# Reshaping a minibinder for a Leptospira DUF3805 protein

A lone tryptophan stands out in the binding site, on a sheet of aromatic and aliphatic side chains bordered by a helix and charged loops. The target is a DUF3805 domain-containing protein from Leptospira, or possibly one domain of it.

Target sequence: MTKPMYKQFRSPQGWYSFLFPVNWEQMVVEEIPAFFHPDGGGALQVYAFESKLEHFDIDKELENYLKIHEIDYDPEKVAEFENNEGSSIRACEFMRDDRVWMVYMVANKEKMILLTYNSDEEIGDELFQQLTNIISSVRILN

Starting minibinder, 72 residues: SADELREALMALVRRVRAGEISPRELLRQGRRLLDEALEEAPDDEEEQSSAGMVILVFIAEFGDELRDERRQ

Backbone model:
């Protein structure tokens, strides 16, 4: 069943997939897939990590990511979910240098998908819902 | 070590933020640092993941400046 609003992205390595709005622009920036909101102001970038030890600690990974932005990890400000395939999802939001950052991590024991959106404009309700739809559709393949 | 590599990469990021080097120069130097660390410690997943995240944050932060129509 097709919906004209969303289409699939499948990573070149075959590690993950997700659905994104058909009117977003897709491109590659420095070998990283990027997805641009049509009204401008921000881009979603996506990257996958693999652990041969099969032991991702998603909360530790999020804390490490936030340290690069010099943002303190506060678990009370992190949304936690689990999808119907058993992957853990973490989401948080912060401001740095007048830009909004939305950070999403989707992980199982073998792989973690990092999805980030940053913008010089506030995230409106429509964009927030679109990001939520994208994240909810993430599937770790294999 | 993972801490040493991360700090070296962050020093480059700070120089880009200060306008001292270009985003492309950071990517060139940062990839060289990562390659050297891989040769010295190919099994250090923490070092590789930490360095990779710095690079990803940088690409996300400076994506507009890194984007070039000739690369499309």
């Amino acid at each position: 069943m097709t919906k004209p609003m969303y289409k699939q992205f499948r990573s070149p390595q075959g590690w993950y997939s997700f659905l994104f709005p058909v009117n977003w622009e897709q491109m590659v920036v420095e070998e990283i897939p990027a997805f641009f909101h049509p009204d401008g102001g921000g881009a979603l970038q996506v990257y996958a990590f693999e652990s041969k030890l099969e032991h991702f600690d998603i909360d530790k990974e999020l804390e490490n990511y936030l340290k690069i932005h010099e943002i303190d990890y506060d678990p009370e400000k992190v949304a936690e979910f689990e999808n119907n395939e058993g992957s853990s999802i973490r989401a948080c939001e912060f401001m740095r240098d007048d830009r909004v950052w939305m950070v999403y991590m989707v992980a199982n024991k073998e792989k973690m998908i990092l999805l980030t959106y940053n913008s010089d404009e506030e995230i409106g309700d429509e964009l927030f819902q679109q990001l939520t739809n994208i994240i909810s559709s993430v599937r770790i393949l294999n | 070590s993972a801490d040493e590599l991360r700090e070296a990469l962050m020093a480059l990021v700070r120089r880009v933020r200060a306008g001292e080097i270009s985003p492309r120069e950071l990517l060139r130097q940062g990839r060289r640092l990562l390659d050297e660390a891989l040769e010295e410690a190919p099994d250090d997943e923490e070092e590789q993941s930490s360095a990779g995240m710095v690079i990803l944050v940088f690409i996300a932060e400076f994506g507009d400046e890194l984007r070039d129509e000739r690369r499309q």

All structures and outcomes here are model predictions, and experiments might tell a different story.

## Round 1: L56Y

What does L56Y do in the binder's third helix? It brings a predicted loss, so leucine stays. L56 rests against target I32, Y47 and F49, whereas the tyrosine variant cannot be placed reliably. The larger, more polar ring may fit poorly.

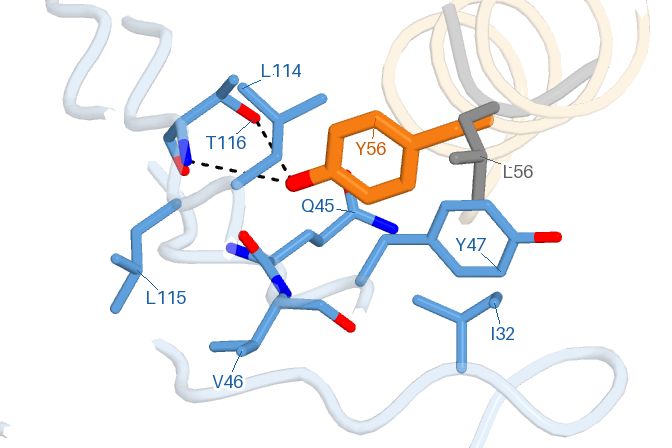
L56Y, with the old side chain gray, the new one orange, and target residues including I32, Y47 and L114 blue. Dashes in these pictures mark polar contacts in a single prediction; the discussion ignores those that don't recur across predictions.

## Round 2: I59V

How does I59V, one turn along, compare? It is inferior by the score and is dropped. Isoleucine touches target E30 and I32; with valine, the binder's placement becomes uncertain. Perhaps the starting interface cannot spare even one carbon here.

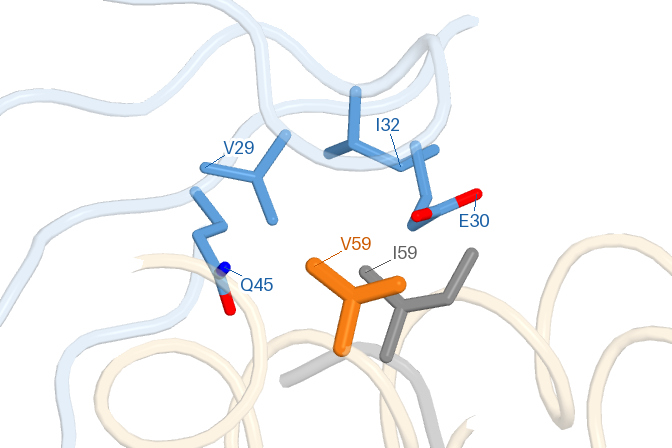
I59V beside target V29, E30, I32 and Q45.

## Round 3: S49R and I55F

What follows from S49R and I55F, both in helix 3? The result is a large predicted gain and a new running best. Serine only grazes target F49 and E61, while arginine lies against both, reaches target F56 and forms a salt bridge with that glutamate. Binder I55 has no steady partner, but F55 meets target I32.

The binder also shifts, pairing its R6 with target E70 and its R31 with target E31. Charge pairing and nonpolar burial plausibly both help, though neither replacement is isolated.

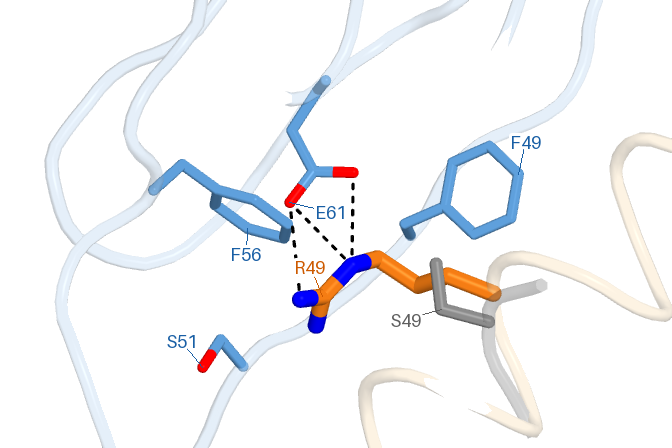
S49R among target F49, S51, F56 and E61.

## Round 4: A51I

Does A51I in helix 3 make a difference? The design is less likely to bind, by the model, and alanine stays. Neither side chain steadily touches the target. Elsewhere, binder D64 leaves target G42 while binder E61 pairs with target R96, a mixed exchange that leaves the loss unexplained.

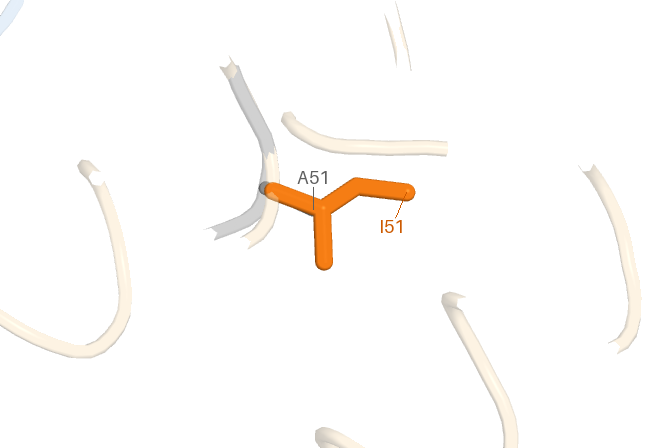
A51I, with no target residue near enough to draw.

## Round 5: L27E

What happens when L27E puts an acid on helix 2? The prediction hardly moves, and the running best stands. Like leucine, glutamate leans on target E30. It adds a hydrogen bond to that residue's backbone but brings two negative charges together, effects that may cancel.

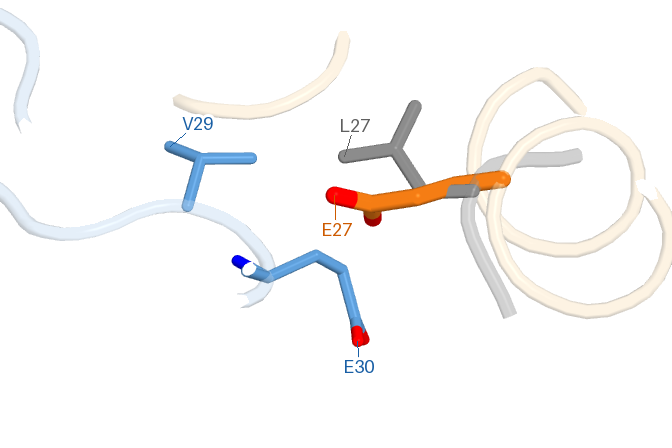
L27E next to target V29 and E30.

## Round 6: I59V and G63V

How does I59V fare alongside G63V in helix 3? The pair is superior by the score and is carried forward. Binder V59 keeps the contact with target I32 and adds V29. Where glycine only skims target F36 and A43, V63 settles against them.

Filling that gap is a plausible benefit. However, I59V was tried alone only before the binder shifted, so G63V cannot take sole credit.

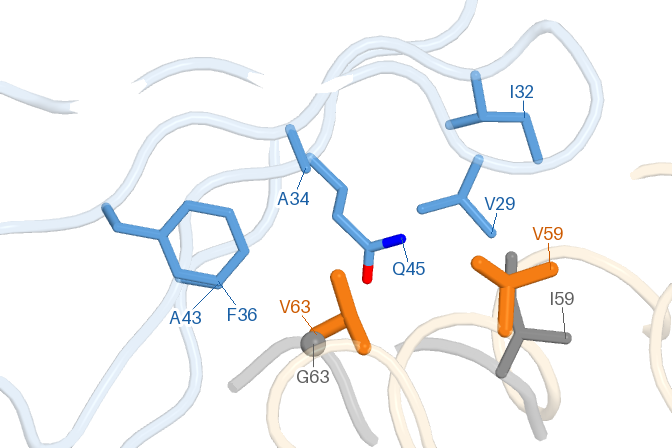
G63V and I59V with target V29, I32, F36 and A43.

## Round 7: V54I and L56A

What if one helix 3 side chain grows and another shrinks, through V54I and L56A? The design is level by the score, and neither is kept. Binder position 54 touches target I68 either way. Alanine at 56 retains target Y47 but gives up I32, suggesting that leucine's full bulk is dispensable in this combination.

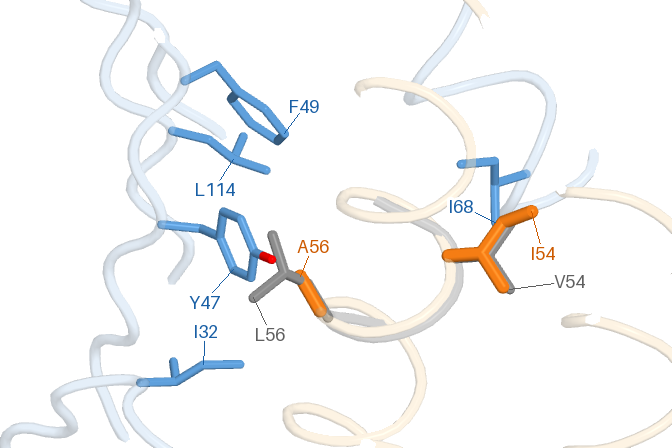
L56A and V54I near target I32, Y47 and I68.

## Round 8: F55E and L56H

How do the polar replacements F55E and L56H compare? They bring a large predicted loss and are discarded. Phenylalanine rests on target E30 and I32, which glutamate hardly reaches. Histidine keeps target Y47, trades I32 for L114 and T116, and hydrogen-bonds to Y65 and T116. Binder R31 also loses its salt bridge to target E31.

Lost nonpolar cover and an acid near an acidic loop may outweigh the new hydrogen bonds.

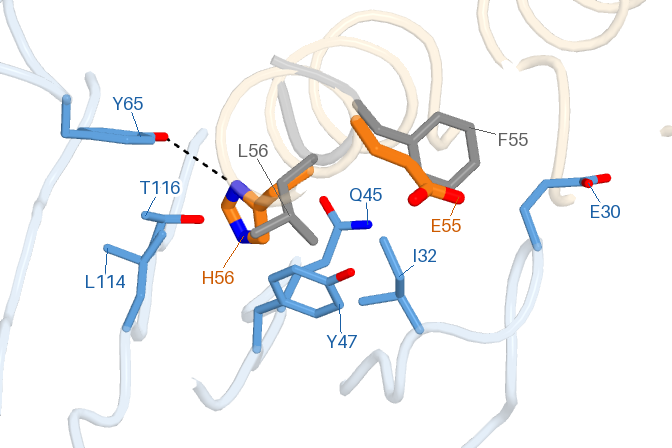
L56H and F55E among target E30, I32, Y47, Y65 and T116.

## Round 9: L26A

What comes of L26A in helix 2? The design is more likely to bind, by the model, and becomes the running best. Neither residue has a steady target contact. Elsewhere, binder R6 gains a hydrogen bond to the target's I68 backbone, and binder L27 and L56 reach target V29 and Q45, respectively. The effect may be indirect, through how the helices settle.

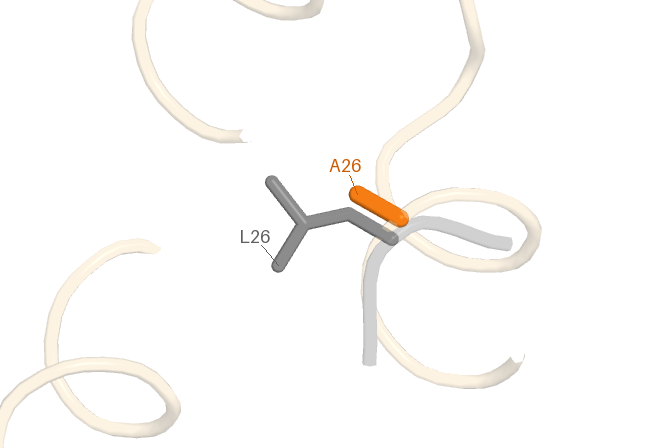
L26A, with no target residue within drawing distance.

## Round 10: L27M

And L27M, next door? No real change is predicted, so leucine remains. Leucine touches target V29 and E30, methionine only V29, while binder R28 picks up E30. The neighbor may make up the difference.

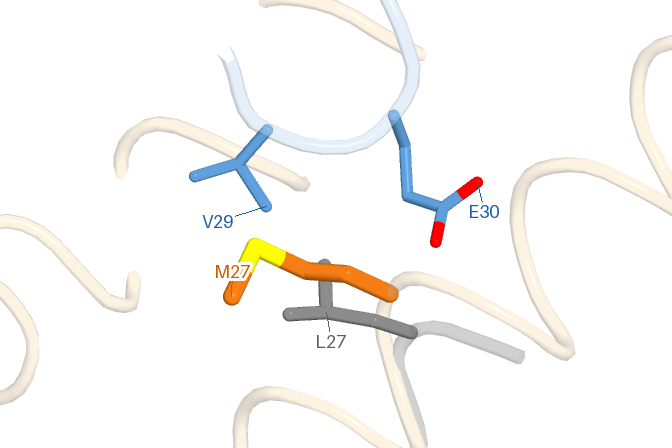
L27M beside target V29 and E30.

## Round 11: E45W and R49Y

What do the aromatic replacements E45W and R49Y do early in helix 3? They are inferior by the score and are set aside. Binder E45 touches target S51 and L53 and hydrogen-bonds to S51 and the K52 backbone; tryptophan merely leans on K52. Tyrosine keeps arginine's packing partners but turns the salt bridge with target E61 into a hydrogen bond. Either polar change could account for the loss.

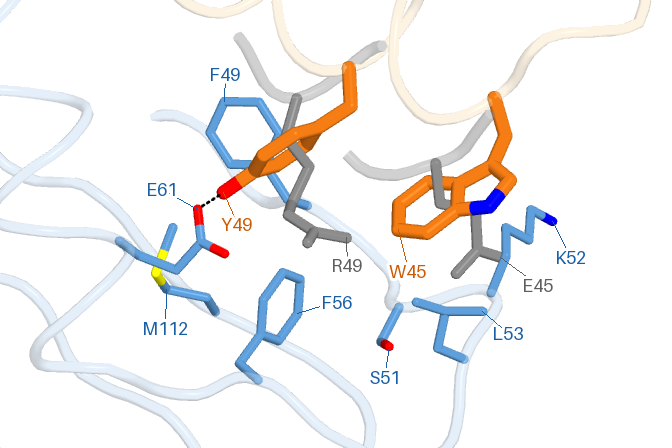
R49Y and E45W with target F49, S51, K52, F56 and E61.

## Round 12: R31Y and E45W

What if E45W comes with R31Y in helix 2? By the model, this design is far less likely to bind, and the running best holds. Tryptophan again forfeits the hydrogen bonds at position 45. Arginine bonds to the target's E30 backbone and pairs with E31, whereas tyrosine only rests on E31. Removing polar anchors from two target loops probably explains the cost.

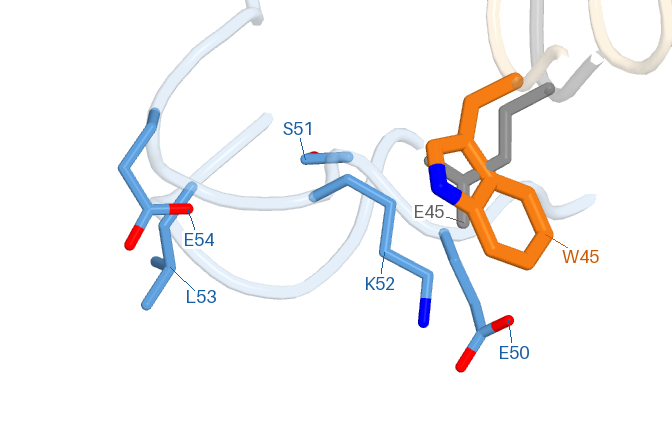
E45W along target residues E50 to E54.

## Round 13: R6K

Does R6K in helix 1 matter? The two designs are about equally likely to bind, by the model, and arginine stays. Lysine preserves the hydrogen bond to the target's I68 backbone but loses the salt bridge to E70, which therefore seems to contribute little.

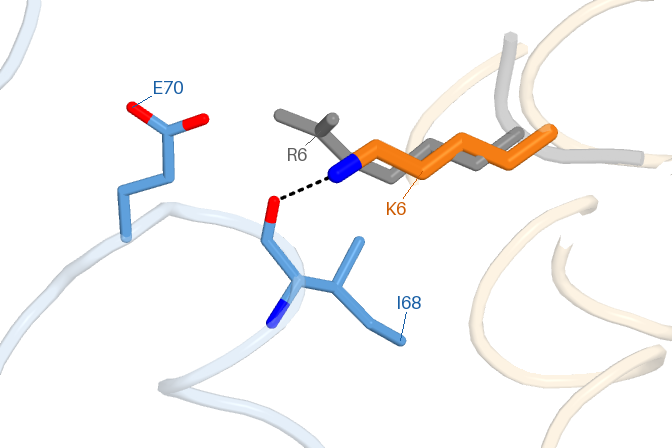
R6K near target I68 and E70.

## Round 14: L27K and F55S

Where do L27K and F55S lead? The predicted loss is large, and both are dropped. Lysine gives up target V29 but forms a salt bridge with E30. Serine keeps none of phenylalanine's contact with target E30 and I32. Both rounds that remove binder F55 fare badly, which points to the ring, although neither tests it alone.

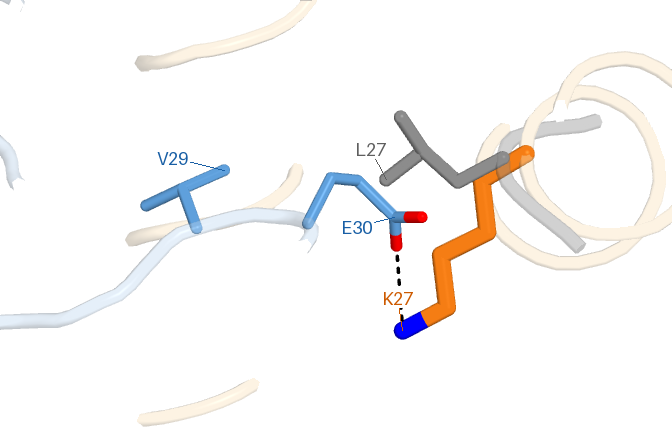
L27K facing target V29 and E30.

## Round 15: E46Q

What happens when E46Q removes a charge from helix 3? It is roughly a tie by the score, so glutamate stays. Glutamate brushes target N64, and glutamine brushes target E61 and N64, apparently too lightly to matter.

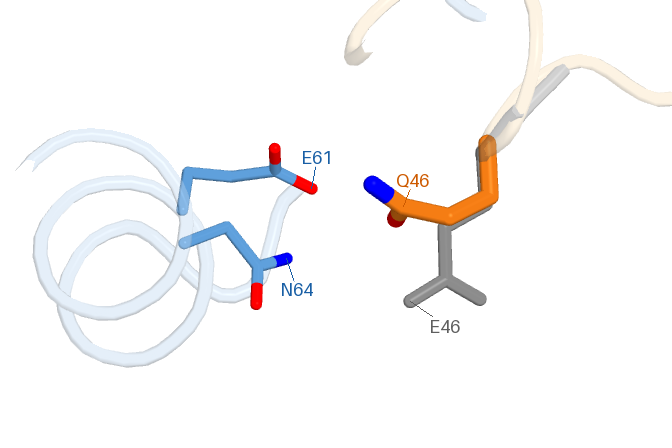
E46Q beside target E61 and N64.

## Round 16: V57S

How does V57S fare in the middle of helix 3? The prediction is essentially unchanged, and valine is retained. Valine nestles against target Y65, I68 and H69. Serine instead hydrogen-bonds to H69, while binder M53 moves from target F49 to I68, possibly compensating for the lost packing.

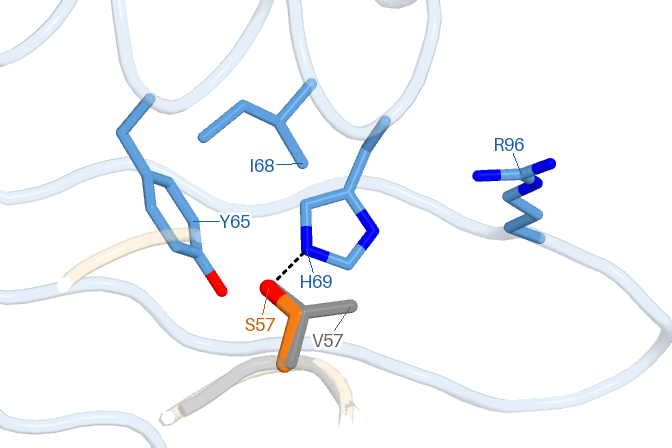
V57S among target Y65, I68, H69 and R96.

## What this target wants

The best design comes from round 9. It carries L26A, S49R, I55F, I59V and G63V, a large predicted gain over the start.

Final sequence: SADELREALMALVRRVRAGEISPREALRQGRRLLDEALEEAPDDEEEQRSAGMVFLVFVAEFVDELRDERRQ

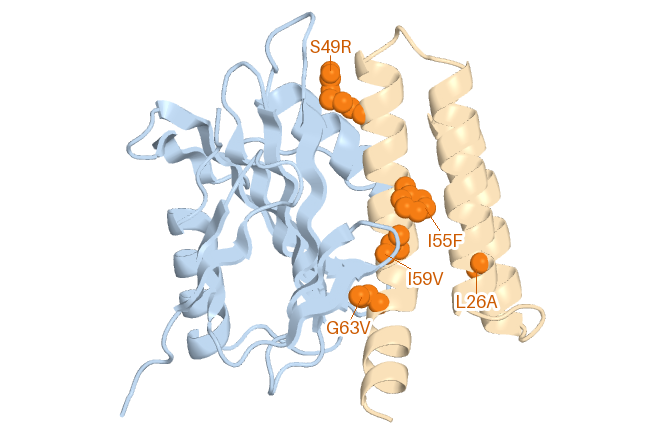
The final complex, with the target pale blue, the binder pale orange and side chains that differ from the start as orange spheres.

The predictions favor a largely nonpolar face on helix 3: binder F55 against target E30 and I32, V59 against target V29 and I32, and V63 against target F36 and A43. Around it they favor polar anchors, with binder R49 paired to target E61, R31 paired to target E31, and E45 hydrogen-bonded to target S51 and K52. Much of this evidence comes from paired replacements, so individual contributions remain uncertain.

Away from the interface, the model prefers alanine at binder positions 26 and 51 to the larger residues compared. Positions 6, 27, 46 and 57 tolerate the single replacements tried, and 56 appears to suit leucine or alanine. The predictions argue against rings at 56, small or acidic residues at 55, and trading the charged anchors for aromatic side chains.